A nanobody against Lacticaseibacillus thymidylate kinase

This site on Lacticaseibacillus thymidylate kinase posed a problem of mixed chemistry. Leucines lay close to serines, amides and acidic aspartates, so a binder had to cover greasy surface without leaving polar groups buried and unpaired. All structures and binding effects described here were computed with a model, and none was measured.

Target sequence: MKLVHIIGADGTGKSTICLELENVLHSSHAHDLYRSNPSLHDFIGIYQLPDNEVVAIISQGDLEQIIKKHIVELEKELNVLSLSFPDLDYLVLTSRSKGAGYCFVRNLCDTKIVGTKRLASVNYFPFRTNKLTLNNNTEMDQKNCLRSSYGKHLSSLDRV

Starting nanobody: EVQLLESGGGLVQPGGSLRLSCAASGRTSKLRVMGWFRQAPGKGREFVATIAVSTGNTYYGDSVKGRFTISRDNSKNTAYLQMNSLRAEDTAVYYCAAVKRVINEYKNENEFEYWGQGTQVTVSS

The predicted pose of the binder on its target:
């Protein structure tokens, strides 16, 4: 599983980046398997790409307890679809740049435990919103990489 | 690509048992559902049973529920159908089916991408 970690202070566009990722998935002909709150910036989404890759997005992740709650909810919705965390090719999470929420997401990568499941591998891809905003050329390249590769180019974002 | 190979069909008396196997080979990564359909002479294909690869969730046709059990070997990409209390009405060609796409209608044959050649099950006194 590739863990895409959107990192930034409140108001730095974390939820907007999650919406842009969803738009990139739709432009890549992704099929919505589940979407909480269809019109809101705070959502959980599960998507299938034409190549059968499965992507999940949790757009809200400030406090550790909020991130934990949304992971429990995502696991429930995966189970409704007869899926589990090992079925995810990509999981998009958000947090602040430091604190218990950030440390919780890092610990998922280190332990390879997501919800109730132990994964064979977790590859970590951090993206900092402040860095993306300050470097418009790098930001454009990252957005274009997401748009051109509905999963396999998310790894290019960790090189900024 | 994915190839499905059925085995374990044959002739059995009413009330007897058989165990069918379906081995998946080739590009089996991301197989999400495996299952069994059957076709009696002069009839369409009927849903028998399916299993979700990741969760182990099972679904059964009404005519086989309580008599048949679907299972999977997690290490071998192989699905099994244990058929107990067999009846003459169970006489059919049994087809293994599989799919990589996430599906929500586990009883619908049109959701399935890969099919085996079938194995004959005959229940006769």
């Amino acid at each position: 599983m590739k863990l895409v970690h959107i990192i930034g202070a409140d108001g730095t566009g974390k939820s907007t980046i999650c919406l842009e990722l969803e738009n990139v998935l739709h432009s890549s002909h992704a099929h919505d398997l589940y979407r909480s709150n269809p019109s809101l910036h705070d959502f959980i989404g599960i998507y299938q790409l034409p190549d059968n890759e499965v992507v999940a997005i949790i757009s809200q992740g400030d406090l550790e307890q909020i991130i934990k709650k949304h992971i429990v909810e995502l696991e429930k919705e995966l189970n409704v679809l007869s899926l589990s965390f090992p079925d995810l090719d990509y999981l998009v999470l958000t947090s602040r740049s430091k604190g218990a929420g950030y440390c919780f997401v890092r610990n998922l990568c280190d332990t390879k435990i997501v919800g109730t499941k132990r994964l064979a591998s977790v590859n970590y891809f951090p993206f900092r919103t402040n860095k993306l905003t300050l470097n418009n050329n790098t930001e454009m390249d990252q957005k274009n990489c997401l748009r051109s590769s509905y999963g396999k180019h998310l790894s290019s974002l960790d090189r900024v | 690509e994915v190839q499905l190979l059925e085995s374990g069909g044959g002739l059995v008396q009413p009330g007897g048992s058989l165990r069918l196997s379906c081995a998946a080979s080739g590009r089996t990564s991301k197989l999400r559902v495996m299952g069994w359909f059957r076709q009696a002479p002069g009839k369409g294909r009927e849903f028998v049973a399916t299993i979700a690869v990741s969760t182990g969730n099972t679904y059964y046709g009404d005519s086989v529920k309580g008599r048949f059990t679907i299972s999977r070997d997690n290490s071998k990409n192989t699905a099994y159908l244990q058929m107990n209390s067999l009846r003459a009405e169970d006489t059919a060609v049994y087809y293994c089916a599989a799919v990589k796409r996430v599906i929500n209608e586990y009883k619908n044959e049109n959701e399935f991408e890969y099919w085996g050649q079938g194995t004959q099950v005959t229940v006769s006194s």

Residues are numbered sequentially along each chain, without an antibody numbering scheme. The starting design served as the initial running best.

Step 1. K30I with R32P, both in CDR1, was predicted to be unfavorable. The binder's Lys30 had formed a salt bridge with target Asp89, while its Arg32 paired with Asp87 and hydrogen-bonded to the backbone of Asn52. The variant could not be placed reliably and was dropped. Lost charge pairing or a loop distorted by proline could have been responsible.

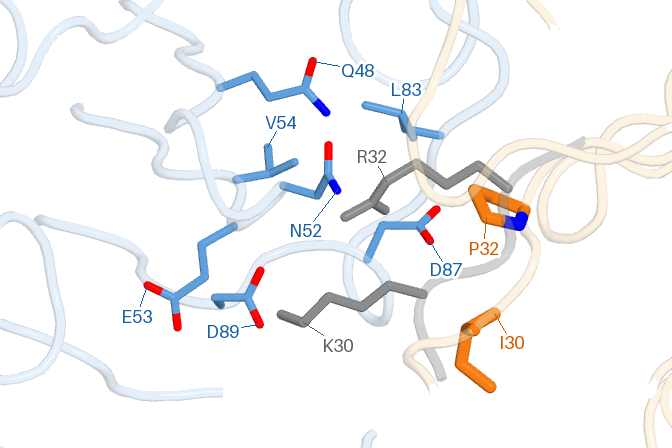
K30I and R32P, laid onto the earlier design's pose near target Asn52, Asp87 and Asp89, with old side chains gray, new ones orange and target residues blue. Throughout, dashed lines are the polar contacts of just the one model drawn; a bond that most other predictions lack is treated as absent in the text.

Step 2. For R32K in CDR1 with Y106I in CDR3, the model expected binding to hold. Lys32 rested against target Leu83 instead of making arginine's polar contacts. Ile106 had no stable partner, and the hydrogen bonds from binder Tyr106 and Tyr59 to target Ser82 disappeared. These bonds seemed dispensable in this combination, but the running best stayed.

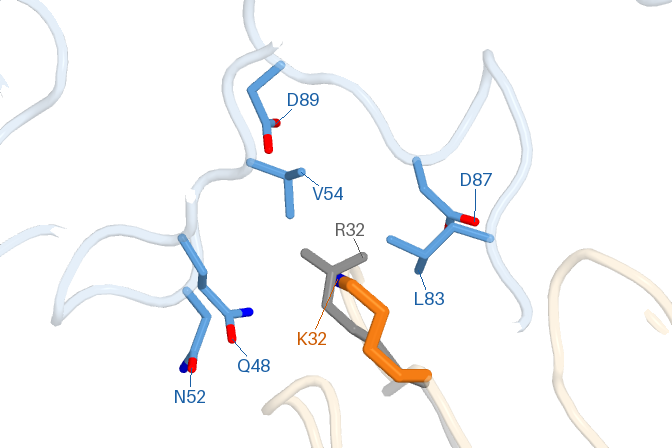
R32K beside target Asn52, Leu83 and Asp87.

Step 3. When S54Y was introduced in CDR2, the predicted verdict was impairment. The binder's Ser54 had hydrogen-bonded to target Ser84 and Asp87, whereas the tyrosine variant had no dependable pose and was discarded. Tyrosine carries its hydroxyl on a bulky ring, which probably did not suit such close quarters.

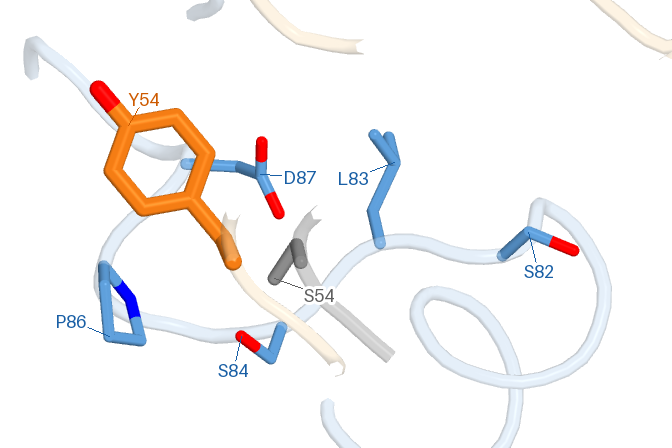
S54Y beside target Ser84 and Asp87.

Step 4. R101S in CDR3 had essentially no predicted effect. Both arginine and serine only grazed target Gln48 and Asn52, suggesting that the charge contributed little there. Binder Val102 gained contact with target Leu81, and Tyr106 bonded to that leucine's backbone, but the design was no better and was not kept.

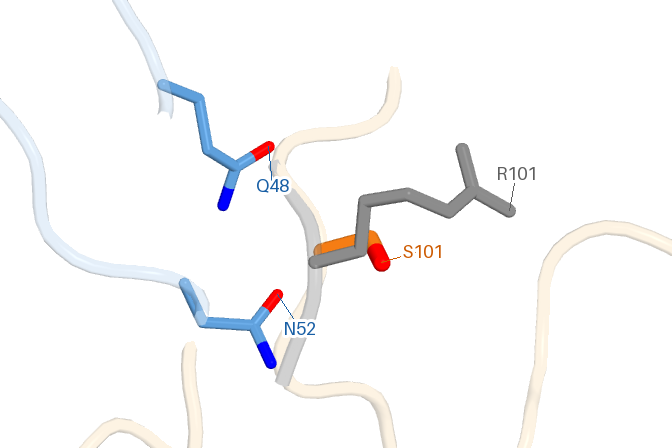
R101S beside target Gln48 and Asn52.

Step 5. For R32F in CDR1 with S54H in CDR2, the model expected binding to fall. Rings replaced two binder side chains that had engaged target Asp87, and no trustworthy pose emerged. Crowding or lost polar pairing was plausible, though neither substitution could be blamed individually. The pair was dropped.

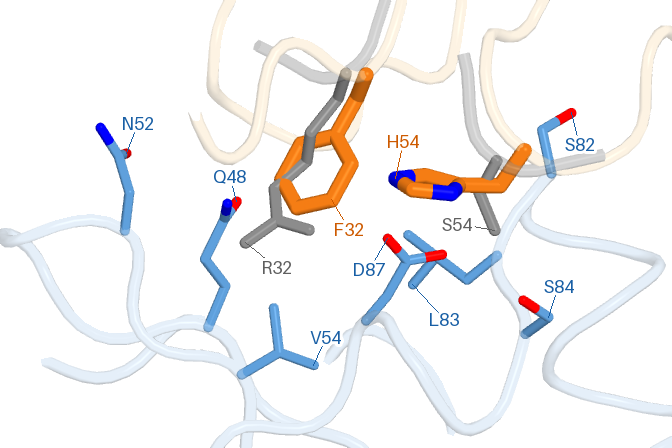
R32F and S54H near target Asn52, Ser84 and Asp87.

Step 6. With K30P alone in CDR1, the computed verdict was impairment. The binder lost the amine that had paired with target Asp89, and its position became uncertain. This suggested that Lys30 mattered, although proline's backbone restriction could not be separated from the lost charge. Lysine stayed.

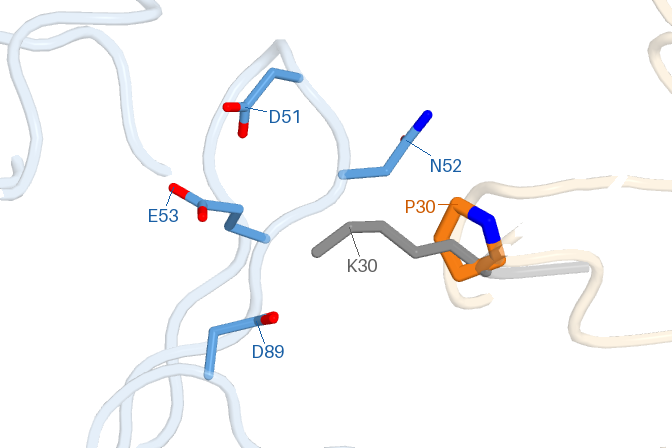
K30P near target Asn52 and Asp89.

Step 7. K100N with R101S, both in CDR3, was predicted to be unfavorable. The binder's Lys100 had lain against target Asn52, with Arg101 at the fringe of the interface. The variant found no convincing pose and was set aside. Since R101S alone had been tolerated, the cause presumably lay in K100N or in the combination.

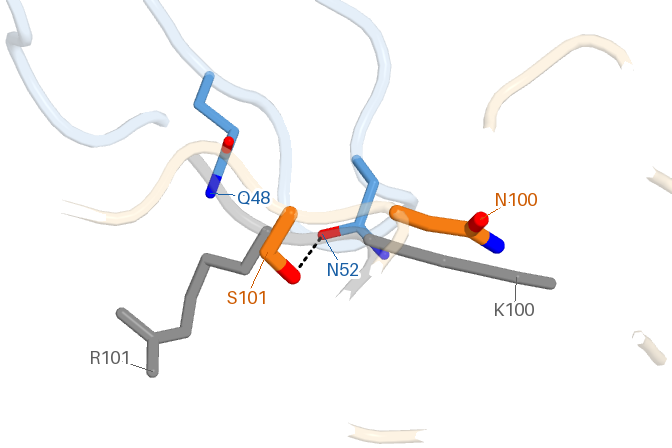
K100N and R101S beside target Gln48 and Asn52.

Step 8. For A52T in CDR2 with Y106D in CDR3, the model expected weaker binding. Binder Ala52 had skimmed target Ser82, and Tyr106 had hydrogen-bonded to it. The variant could not be positioned with confidence and was dropped. Isoleucine at 106 had been tolerated in step 2, so aspartate's negative charge or threonine's added bulk seemed likelier causes than the missing tyrosine.

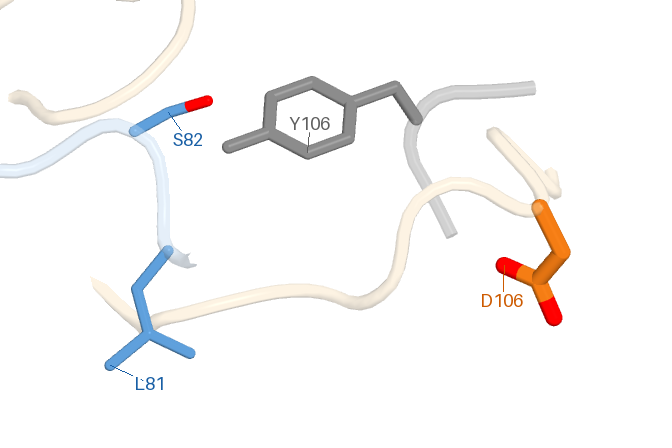
Y106D, laid onto the earlier design's pose, near target Leu81 and Ser82.

Step 9. When K100N was introduced alone, the predicted verdict was no change. In CDR3, Asn100 hydrogen-bonded to target Asn52, which lysine had simply leaned on. Binder Arg101 also settled against Asn52, Arg32 gained a salt bridge with Asp89, and Tyr106 switched from Ser82 to the Leu81 backbone. The running best stayed. Step 7 had thus combined two individually tolerated substitutions, perhaps because this loop needed at least one long, basic side chain.

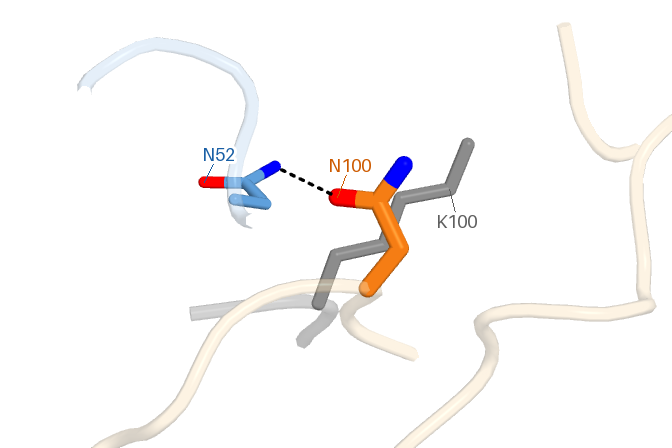
K100N beside target Asn52.

Step 10. R32F in CDR1 with R101Y in CDR3 was computed to be unfavorable. Phenylalanine could not reproduce arginine's bonds to target Asn52 and Asp87, and tyrosine put a ring at a previously marginal contact. The pose was unreliable and the pair was discarded. Both Phe32 variants had now fared poorly, but each carried a second substitution.

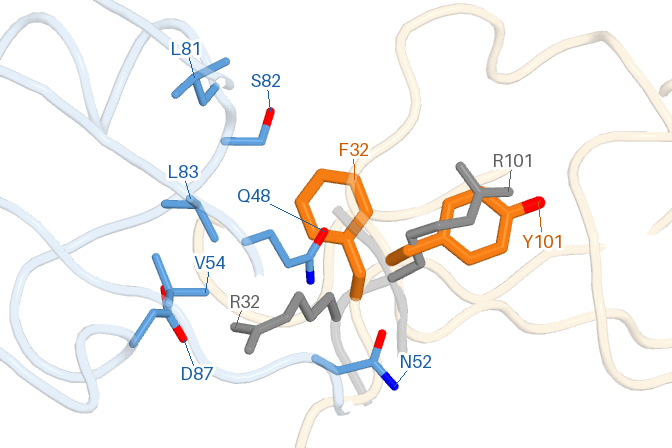
R32F and R101Y near target Gln48, Asn52 and Asp87.

Step 11. For R32K in CDR1 with A52G in CDR2, the model expected binding to fall. The variant gave up arginine's contacts and the alanine methyl near target Ser82, lacked a credible pose, and was dropped. Lys32 had been tolerated in step 2, so suspicion fell on the combination or on glycine, which may have loosened CDR2.

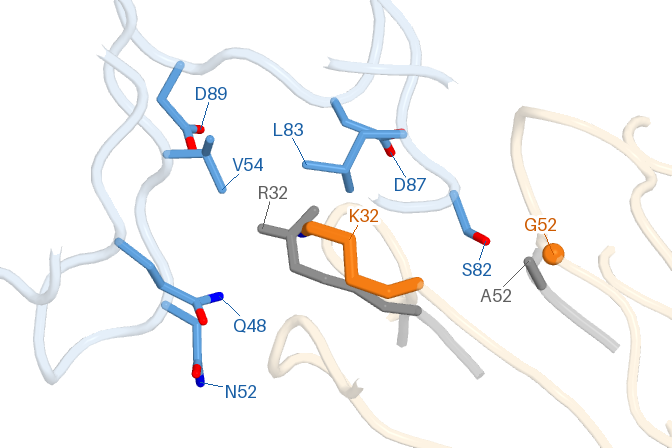
R32K and A52G near target Asn52, Ser82 and Asp87.

Step 12. With V102D in CDR3, the predicted verdict was impairment. The binder's Val102 had nestled against target Leu33, Gln48 and Leu83, with a backbone hydrogen bond to Gln48. The aspartate variant had no dependable placement, probably because burying a carboxylate among leucines costs hydration and offers little in return. Valine stayed.

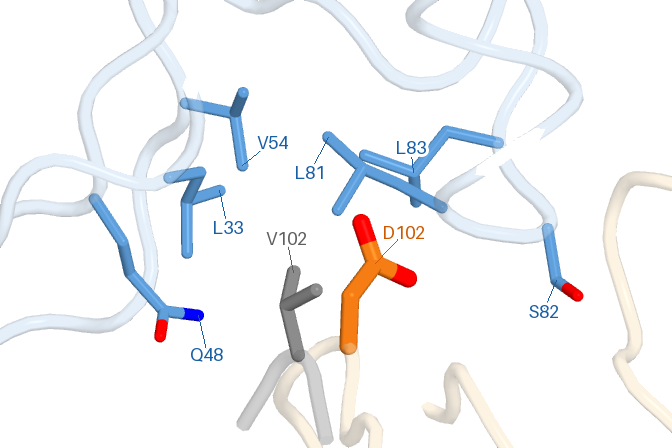
V102D, laid onto the earlier design's pose, among target Leu33, Gln48 and Leu83.

Step 13. R32H in CDR1 was predicted to be strongly favorable, and it became the running best. His32 hydrogen-bonded to the backbone of target Leu81 in place of arginine's bonds to Asn52 and Asp87. Binder Lys30 gained a bond to the Asp87 backbone, the Lys100 backbone bonded to Gln48, and Val102 reached Leu81, while Tyr59 lost its bond to Ser82. A compact ring able to hydrogen-bond, unlike phenylalanine, apparently let the neighboring residues seat better.

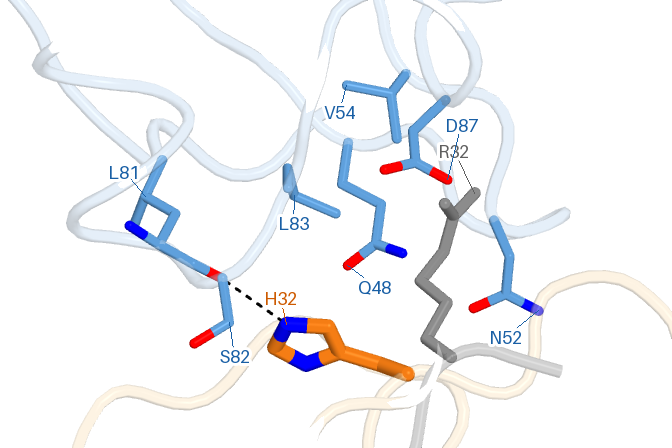
R32H near target Asn52, Leu81 and Asp87.

Step 14. For K100P in CDR3 of the His32 design, the model expected binding to fall sharply. Binder Lys100 had touched target Asn52 and bonded to Gln48 through its backbone. The proline variant could not be placed reliably and was dropped. Asparagine had been tolerated here earlier, so proline's rigidity and missing backbone NH were likelier causes than the lost charge.

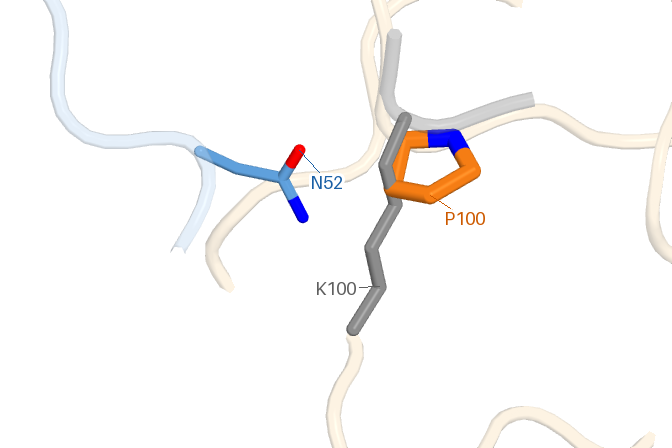
K100P beside target Asn52.

Step 15. When S54T and N57K were introduced together in CDR2, the computed verdict was impairment. Thr54 kept the hydrogen bond to target Asp87 and pressed against it, but lost serine's bond to Ser84. Lys57 brushed Asn79, Val80 and Ser82, scarcely more engaged than asparagine had been. The lost bond, extra methyl or unpaired charge might have been responsible, and neither substitution was kept.

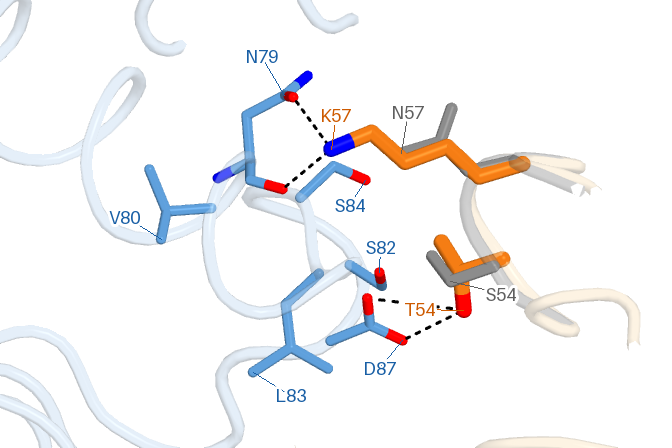
S54T and N57K near target Asn79, Ser82, Ser84 and Asp87.

Step 16. Y59F in CDR2 with Y106R in CDR3 was predicted to be favorable, and both joined His32 in the running best. Binder Tyr59 had by then only grazed target Ser82, and Phe59 made no persistent contact. Arg106 preserved tyrosine's hydrogen bond to Ser82, and binder Asn57 gained one to the same serine. Better polar pairing there may have helped, but neither substitution was tested alone.

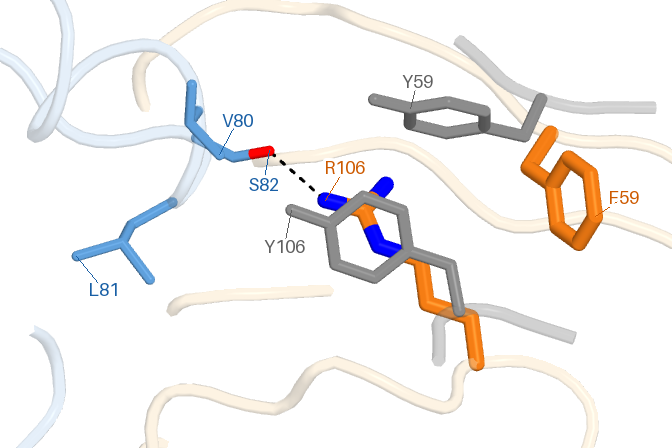
Y59F and Y106R near target Leu81 and Ser82.

Step 17. For T55K in CDR2, the model expected a large fall in binding. Binder Thr55 had fitted against target Ser82 and Leu83, whereas lysine lay against Asn79 and Ser82. Binder Lys30 also lost its bond to the Asp87 backbone, and Val102 lost its packing against Gln48. The long, charged chain seemed to disturb the fit across all three loops, so threonine stayed.

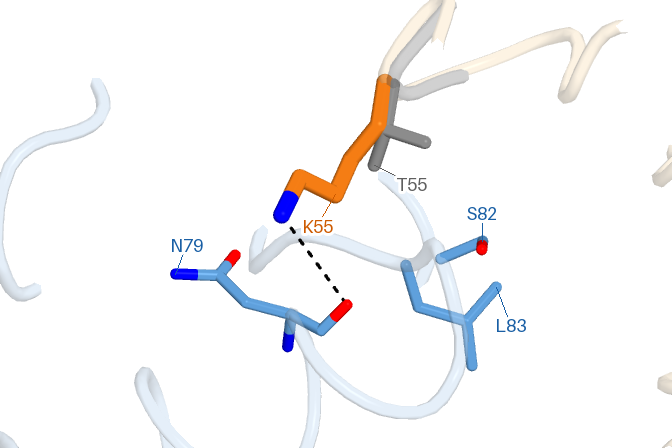
T55K near target Asn79, Ser82 and Leu83.

The best design overall came from step 16 and carried R32H, Y59F and Y106R. Its predicted binding was far better than that of the start, although the modelled interface was only moderately confident.

Final nanobody: EVQLLESGGGLVQPGGSLRLSCAASGRTSKLHVMGWFRQAPGKGREFVATIAVSTGNTFYGDSVKGRFTISRDNSKNTAYLQMNSLRAEDTAVYYCAAVKRVINERKNENEFEYWGQGTQVTVSS

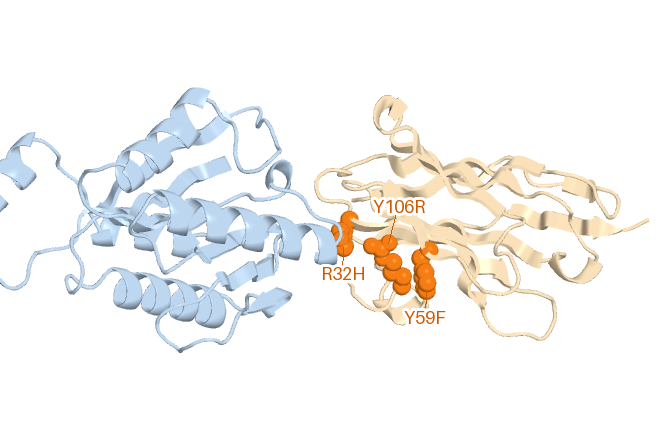
The final complex, with the target pale blue, the binder pale orange and side chains that differ from the start as orange spheres.

The predictions favored a hydrophobic anchor surrounded by well-placed polar groups. Binder Val102 supplied the anchor against target Leu33, Leu81 and Leu83, while the backbone at binder positions 100 and 102 bonded to Gln48. In CDR1, the model preferred a basic Lys30 facing target Asp87 and Asp89, and a compact, polar His32 at the Leu81 backbone. In CDR2, it favored small side chains, with Ser54 bonding to target Asp87 and Thr55 covering Ser82 and Leu83. Binder Asn57 and Arg106 provided hydrogen bonds to target Ser82.

The predictions argued against an acid at binder position 102, proline at 30 or 100, a bulky ring at 54 and lysine at 55. They also disfavored shortening Lys100 and Arg101 together, although either change alone was tolerated. Substitutions at binder position 52, Phe32 and Asp106 appeared only in unfavorable pairs, so the case against each remained tentative.